A glutamate on one of the target's helices, held by two lysines of the starting nanobody, was the landmark of this site. The target was a bacterial YCII-related domain-containing protein.

Target sequence: MKFVCLGYIDASMWESLPKEEAEKAMEECMAYDNELRKGGNFAGGGALDAPQNGVTLRHQAGQVRVTDGPYTETKEQIGGILLLEARDLNHAIQLMTKHPGVRMGPFEIRPADEAMNLQILEISERLAKETNEI

Starting nanobody: EVQLVESGGGLVQPGGSLRLSCAASGRTSSVYKYGWFRQAPGKGRELVASILTKNDKTYYPDSVEGRFTISRDNAKRMVYLQMNSLRAEDTAVYYCAAKESSSIWGLFDYWGQGTQVTVSS

Backbone model:
Amino acid sequence: MKFVCLGYIDASMWESLPKEEAEKAMEECMAYDNELRKGGNFAGGGALDAPQNGVTLRHQAGQVRVTDGPYTETKEQIGGILLLEARDLNHAIQLMTKHPGVRMGPFEIRPADEAMNLQILEISERLAKETNEI
Amino acid sequence: EVQLVESGGGLVQPGGSLRLSCAASGRTSSVYKYGWFRQAPGKGRELVASILTKNDKTYYPDSVEGRFTISRDNAKRMVYLQMNSLRAEDTAVYYCAAKESSSIWGLFDYWGQGTQVTVSS
């Protein structure tokens, strides 16, 4: 089963760390990601840029508007995403409680909607075949 | 290659005010954020104010919010910390710092030598 893990960080707390401690914490996280890869539990992921380098799209008054920055400004912002392969939610929790990143901020673990994802794939394959018809 | 020199520290009574200054030189056009940190003896360092160079947006932790104000004079390449309603727990060495990276994972790369602030009767 697939799970989305959203890693949050408080940038001000992170910035208060001595450089060597911050670098070591990042290395520990990468080492654990490698352990997840070896176990077949890592399906993808990556770090995100600062929230202010993003944009938000929103439909308003009959059109899509683009605004700079994140949808919501909060003290803790998403710093990274991890796509996890686990047997069930309890297994996902067991794997992620060991992730060193939990000490830097909370992780939100959400199961993928696998039934909906299967339907989405089937619909997408059907529509792709239809666009190839004259 | 940003150099930072703090000044304005000293002895002040509880309830008093003090203004710290930070002179920035070198490649200051590359700076994304300036910050003021403090470190009391036997404690870790703590961010007490920051300011973004793009839009002057500020941040303060709860411990100093409403009492401390960070500001900049871009023409003079100065960063200031106005400290009001000072308390004994504000006693620390205060450091000016500059961060070049806009990444949420980026750290402050440049630091001044620090200036002592002592709040005592």
């Amino acid at each position: 089963m697939k799970f989305v893990c959203l890693g949050y960080i408080d940038a001000s707390m992170w910035e208060s760390l001595p450089k060597e401690e911050a670098e070591k914490a990042m290395e520990e996280c990468m080492a654990y990601d490698n352990e997840l890869r070896k176990g077949g539990n890592f399906a993808g992921g990556g770090a995100l840029d600062a929230p202010q380098n993003g944009v938000t799209l929103r439909h308003q008054a009959g059109q899509v508007r683009v605004t700079d920055g994140p949808y919501t400004e909060t003290k803790e912002q998403i710093g990274g995403i991890l796509l996890l392969e686990a047997r069930d939610l309890n297994h996902a929790i067991q794997l992620m409680t060991k992730h060193p990143g939990v000490r830097m901020g909370p992780f939100e673990i959400r199961p993928a909607d696998e039934a909906m994802n299967l339907q989405i794939l089937e619909i997408s394959e059907r529509l792709a075949k239809e666009t190839n018809e004259i | 290659e940003v150099q930072l020199v703090e000044s304005g520290g000293g002895l002040v009574q509880p309830g008093g005010s003090l203004r710290l200054s930070c002179a920035a030189s070198g490649r200051t056009s590359s700076v994304y954020k300036y910050g003021w940190f403090r470190q009391a003896p036997g404690k870790g360092r703590e961010l007490v104010a920051s300011i973004l160079t793009k839009n002057d947006k500020t941040y303060y932790p709860d411990s100093v919010e409403g009492r401390f104000t960070i500001s900049r004079d871009n023409a003079k390449r100065m960063v200031y910390l106005q400290m009001n309603s000072l308390r004994a727990e504000d006693t620390a060495v205060y450091y000016c710092a500059a961060k070049e990276s806009s990444s949420i994972w980026g750290l402050f790369d440049y630091w001044g030598q620090g200036t002592q602030v002592t709040v005592s009767s």

Residues are numbered sequentially along each chain, without an antibody numbering scheme. Every structure and binding effect described here was computed, and none was measured.

That glutamate, Glu15, formed salt bridges with the binder's Lys33 and Lys99. Nearby, Ile104, Trp105 and Leu107 of the binder's CDR3 loop lay against a largely nonpolar surface. Each mutant was built on and compared with the reference, the best design up to that point, initially the starting nanobody.

## Mutant 1

Y59L with W105Q lowered computed binding. In CDR2, Tyr59 had hydrogen-bonded to the target's Ser12, while Trp105 had packed against target residues Ile9, Trp14, Met26, Gly79 and Met104. The mutant had no reliable pose. Leucine lacks the hydroxyl and glutamine the broad ring, so either loss could have mattered.

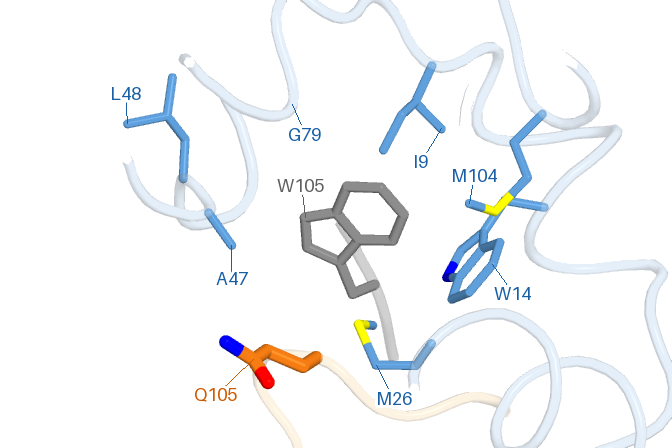
W105Q beside the target's Ile9, Trp14 and Met26, with the old side chain gray, the new one orange and target residues blue. The close-ups each come from a single predicted structure, whose polar contacts are dashed; a bond that most other predictions lack is treated as absent in the text.

## Mutant 2

Computed binding fell with G106K and L107W. The binder's Gly106 had only grazed the target's Trp14 and Glu15, whereas Leu107 had rested on Trp14, Lys19 and Ala22. No convincing complex emerged, perhaps because two larger side chains crowded this helical surface.

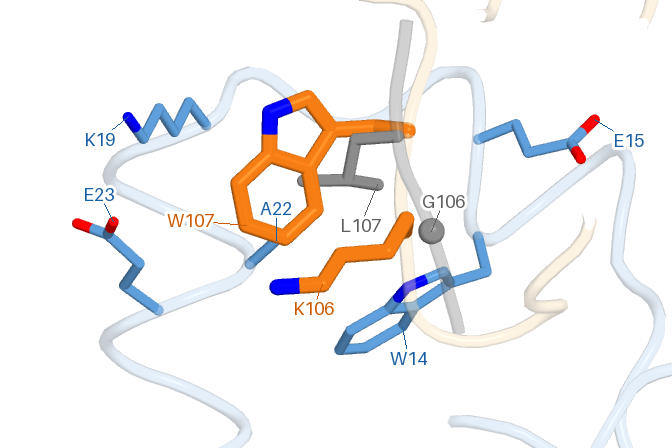
L107W and G106K near the target's Trp14, Glu15, Lys19 and Ala22.

## Mutant 3

L107I and F108M, both in CDR3, left computed binding about level. Ile107 kept the target's Trp14 and Lys19 but lost Ala22, and Met108 packed on Glu15 as Phe108 had. Elsewhere, the binder's Ile104 gained Gly79 and Tyr59 stopped packing on Ser12. These nonpolar replacements seemed tolerated, but the reference stayed.

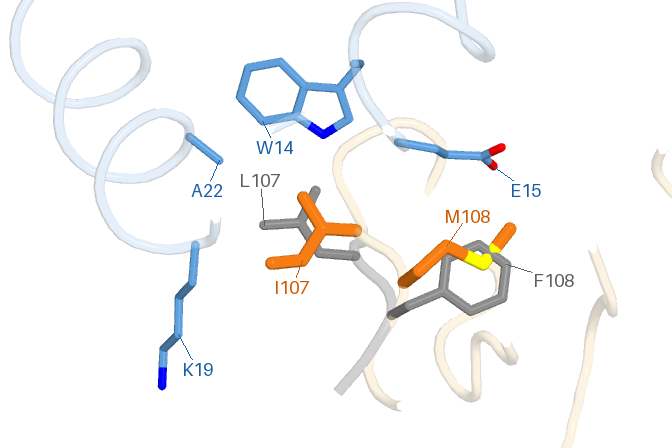
L107I and F108M with the target's Trp14, Glu15, Lys19 and Ala22.

## Mutant 4

Pairing K33R in CDR1 with Y59H sent computed binding down. The original side chains had bonded to the target's Glu15 and Ser12, respectively. Arginine keeps the charge and histidine can hydrogen-bond, but both change the geometry. With the pose uncertain, neither could be singled out.

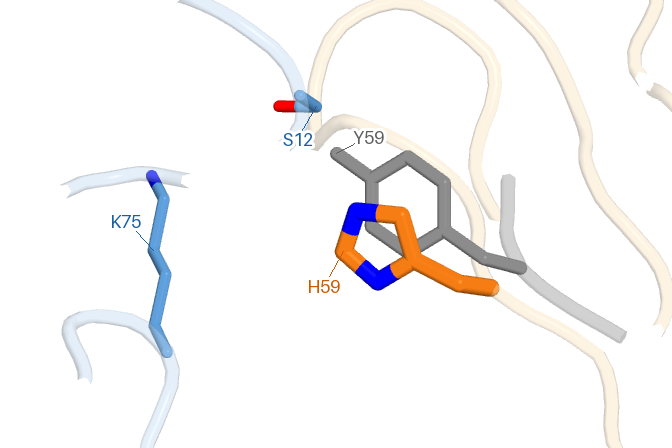
Y59H near the target's Ser12 and Lys75.

## Mutant 5

I104V alone reduced computed binding. The binder's Ile104 had touched the target's Ile9, Ala50 and Pro51, and the mutant could not be placed with confidence. Valine is one carbon smaller, which suggested that this patch needed a longer nonpolar side chain.

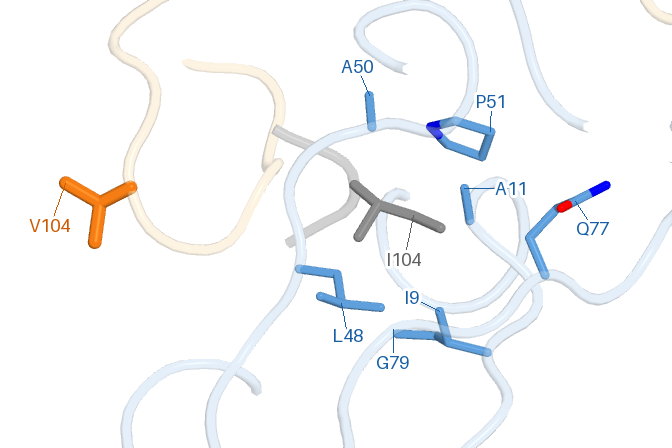
I104V, laid onto the reference pose, near the target's Ile9, Ala50 and Pro51.

## Mutant 6

With S102N and L107W, computed binding dropped. In CDR3, Ser102 had hydrogen-bonded to the target's Asn53, and Leu107 had lain against Trp14, Lys19 and Ala22. The new arrangement was unresolved. Tryptophan at 107 had now featured in two losses, hinting at excess bulk, though it was never tried alone.

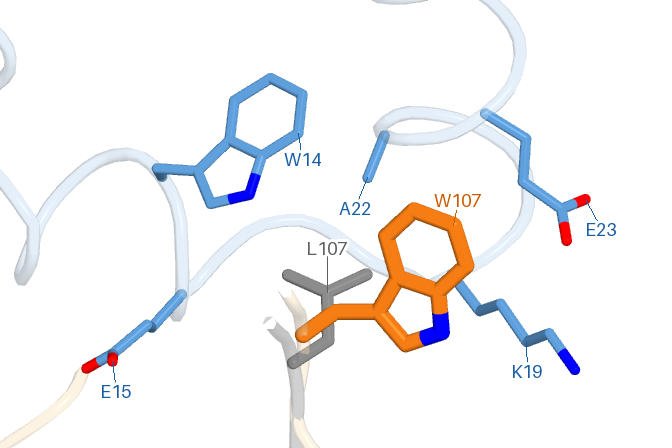
L107W beside the target's Trp14, Lys19 and Ala22.

## Mutant 7

L107P took computed binding down. No dependable pose replaced the leucine's packing on the target's Trp14, Lys19 and Ala22. Proline reaches less far and restricts the backbone, so it may have both vacated that surface and bent CDR3.

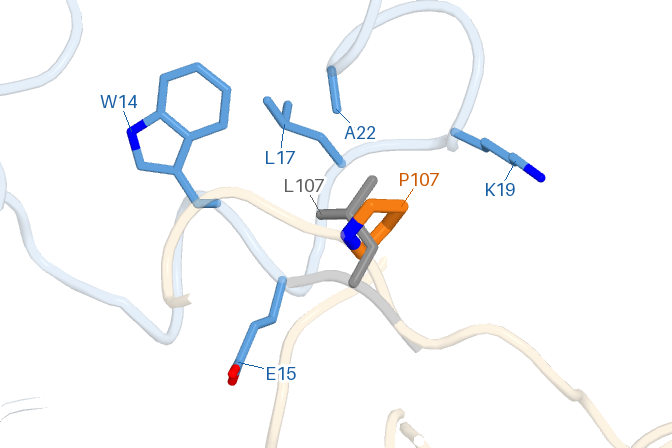
L107P near the target's Trp14, Lys19 and Ala22.

## Mutant 8

Computed binding declined after L107M and F108L. The original pair had covered the target's Trp14, Glu15, Lys19 and Ala22, and the new pair gave no trustworthy complex. The contacts did not explain why these nonpolar replacements fared worse than those of mutant 3.

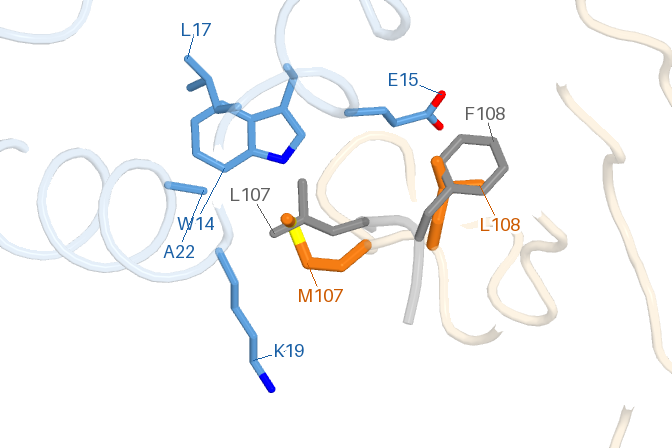
L107M and F108L beside the target's Trp14, Glu15, Lys19 and Ala22.

## Mutant 9

S103H with F108Y weakened computed binding. In CDR3, Ser103 had only brushed the target's Asp49 and Ala50, while Phe108 had leaned on Glu15. The added ring or the added hydroxyl might have fitted poorly, but the pose was too doubtful to tell.

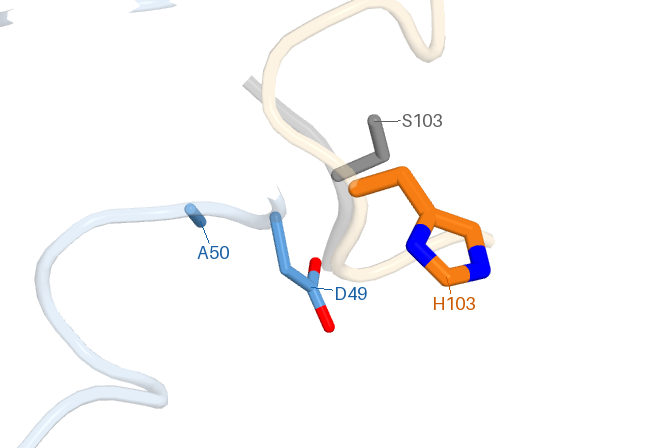
S103H next to the target's Asp49 and Ala50.

## Mutant 10

Y59F and G106I brought computed binding down, leaving no clear pose. Phenylalanine lacked the hydroxyl that Tyr59 could offer the target's Ser12, and isoleucine put a branched side chain where glycine had skimmed Trp14 and Glu15. Either could have been responsible.

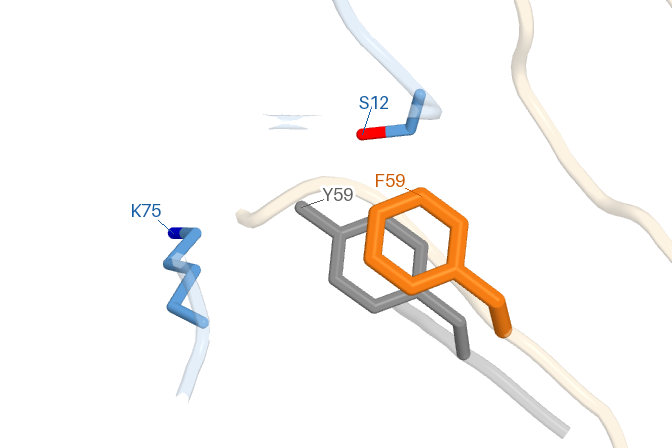
Y59F near the target's Ser12 and Lys75.

## Mutant 11

Under S103G, computed binding went down. The serine had hardly touched the target's Asp49 and Ala50, so lost contacts explained little. The mutant's placement was uncertain, and glycine may have made CDR3 too flexible.

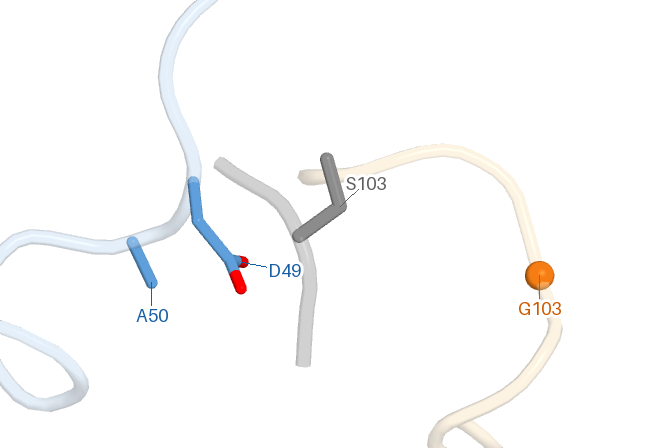
S103G, overlaid on the reference pose, beside the target's Asp49 and Ala50.

## Mutant 12

G106A with F108I raised computed binding sharply. Ala106 still only grazed the target's Trp14 and Glu15, but Ile108 both packed on Glu15 and formed a backbone-to-backbone hydrogen bond with it. The binder's Ile104 gained Ala11, Leu107 gained Glu15 and framework Trp111 reached Ser16, while Tyr59 lost its packing on Ser12.

Alanine may have steadied the loop, and isoleucine may have let it sit closer, though their shares could not be separated. This mutant became the reference.

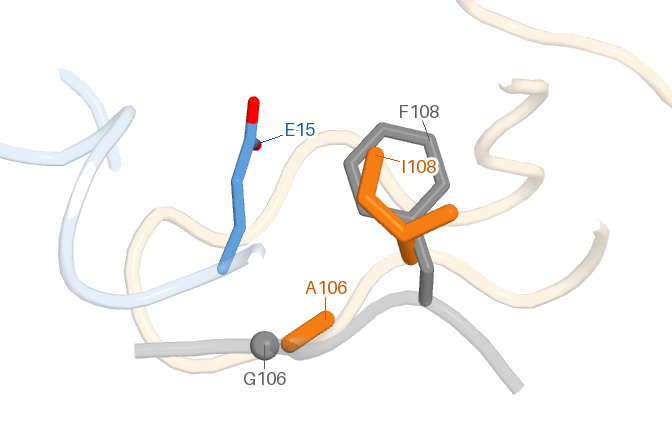
F108I and G106A beside the target's Glu15.

## Mutant 13

K54G and A106E made computed binding plunge. Lys54 in CDR2 had no lasting target contact, and Ala106 had sat at the edge of the target's Trp14 and Glu15. No credible pose remained. A new negative charge near Glu15 was a plausible cause, though the glycine could also have loosened CDR2.

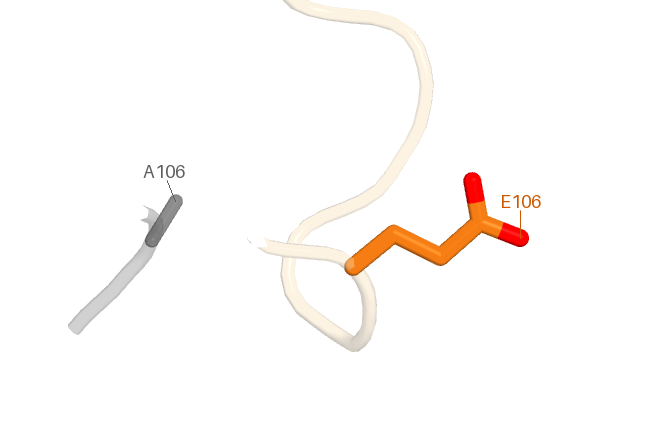
A106E, laid onto the reference pose, with no target residue close enough to draw.

## Mutant 14

Computed binding went down with L52I and I104L. In CDR2, Ile52 gained packing on the target's Gln52, while Leu104 kept Ala50 and traded Ala11 for Ile9. Trp105 gained the target's Met104 but lost a hydrogen bond to the Leu48 backbone. The Ile108 backbone bond to Glu15 and the Trp111 contact with Ser16 also disappeared, and these losses probably outweighed the new packing.

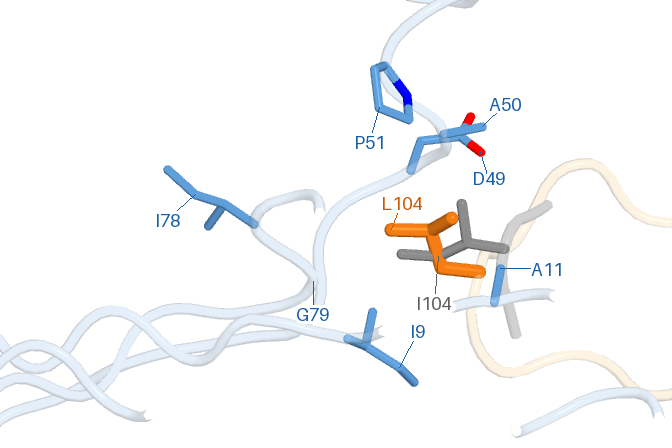
I104L among the target's Ile9, Ala11, Asp49 and Ala50.

## Mutant 15

Y32R with S103A cut computed binding steeply. In the reference, Tyr32 of CDR1 had only lightly touched the target's Gln52, and Ser103 had grazed Asp49. The mutant found no settled pose, and such faint contacts did not explain so large a fall.

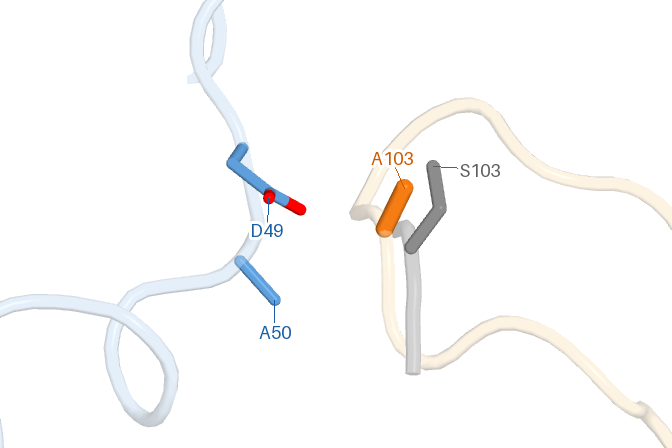
S103A near the target's Asp49 and Ala50.

## Mutant 16

W105S alone caused a large drop in computed binding. Trp105 had packed on the target's Ile9, Trp14, Met26, Ala47 and Gly79, and hydrogen-bonded to the backbone of Leu48 and Gly79. Serine could hardly fill that space, and no reliable complex was predicted. The tryptophan appeared to be an anchor, consistent with mutant 1.

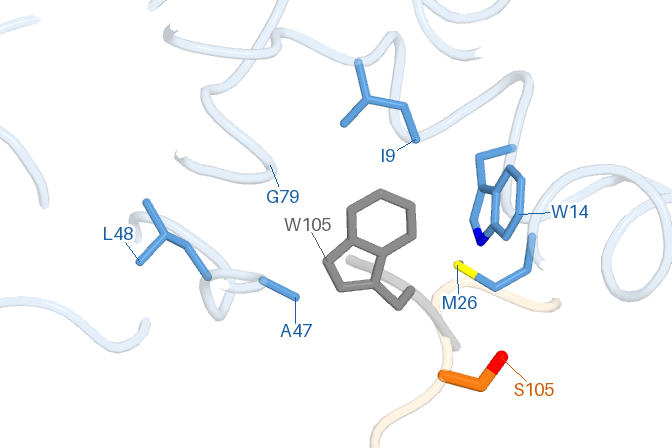
W105S, overlaid on the reference pose, amid the target's Ile9, Trp14, Met26, Leu48 and Gly79.

## Mutant 17

Computed binding rose with S103K and I104L. Where serine had barely reached the target's Asp49, Lys103 packed against it and formed a salt bridge. Leu104 kept Ala50, exchanged Ala11 for Ile9 and Asp49, and hydrogen-bonded to Asp49 through its backbone. The binder's Ser102 added a backbone bond to Asn53, while Lys57 lost its salt bridge to Glu73.

Since I104L had also appeared in a loss, the new charge pair was the likelier cause, although neither edit was isolated. Both were carried into the new reference.

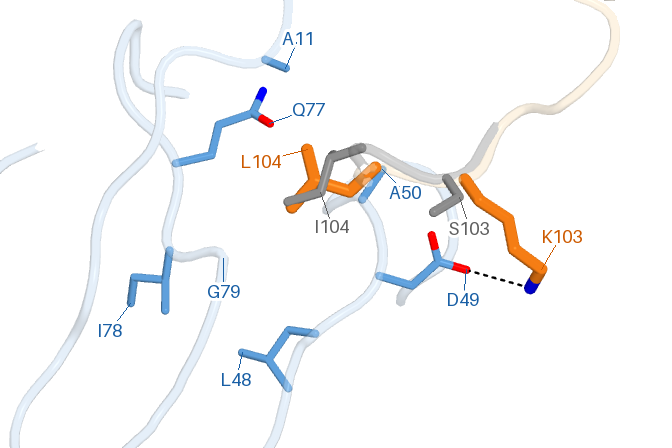
I104L and S103K near the target's Ala11, Asp49 and Ala50.

## Mutant 18

S102D increased computed binding. Asp102 kept the backbone hydrogen bond to the target's Asn53 but lost the one made by serine's side chain. Farther away, framework Leu47 gained packing on the target's Glu73, and Ser50 of CDR2 hydrogen-bonded to Tyr71. The local contacts did not explain the gain, which may have reflected a shift in how the nanobody sat. The edit was kept.

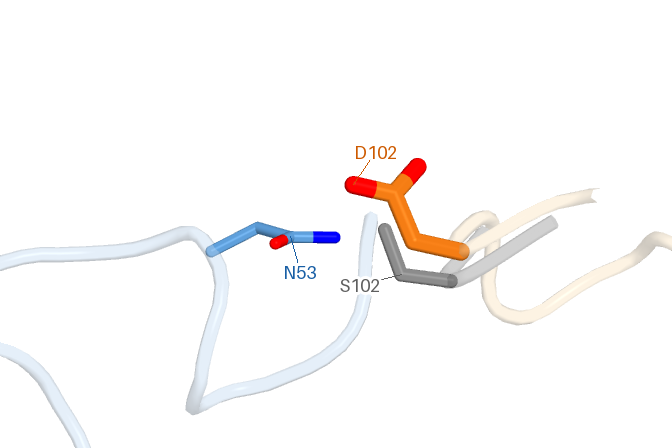
S102D beside the target's Asn53.

## What the target wants from a binder

Mutant 18 was the best design overall, carrying S102D, S103K, I104L, G106A and F108I, all in CDR3. Its interface was confidently predicted, and its computed binding was far above that of the start.

Final nanobody: EVQLVESGGGLVQPGGSLRLSCAASGRTSSVYKYGWFRQAPGKGRELVASILTKNDKTYYPDSVEGRFTISRDNAKRMVYLQMNSLRAEDTAVYYCAAKESDKLWALIDYWGQGTQVTVSS

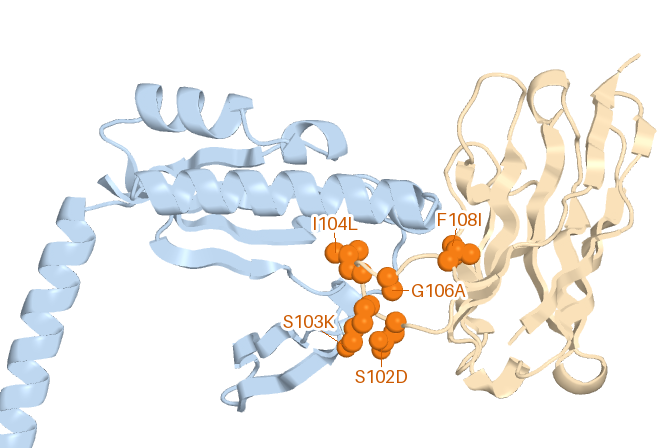
The final complex, with the target pale blue, the binder pale orange and side chains that differ from the start as orange spheres.

The predictions favored tryptophan at binder position 105, against the target's Ile9, Trp14 and Met26, with leucine or isoleucine at 104 and 107. They favored a small alanine at 106 together with isoleucine at 108, whose backbone bonded to Glu15. Around this core, the preferred design paired Lys33 with the target's Glu15 and Glu73, Lys99 with Glu15, and Lys103 with Asp49. Aspartate was preferred to serine at 102, and Tyr59 ended against the target's loop from Tyr71 to Glu73.

The clearest edits to avoid, each predicted to be harmful alone, were serine at 105, valine at 104, proline at 107 and glycine at 103. Large or charged side chains at 106, tryptophan at 107 and replacements of Tyr59 also looked unfavorable, though only in combination with other edits.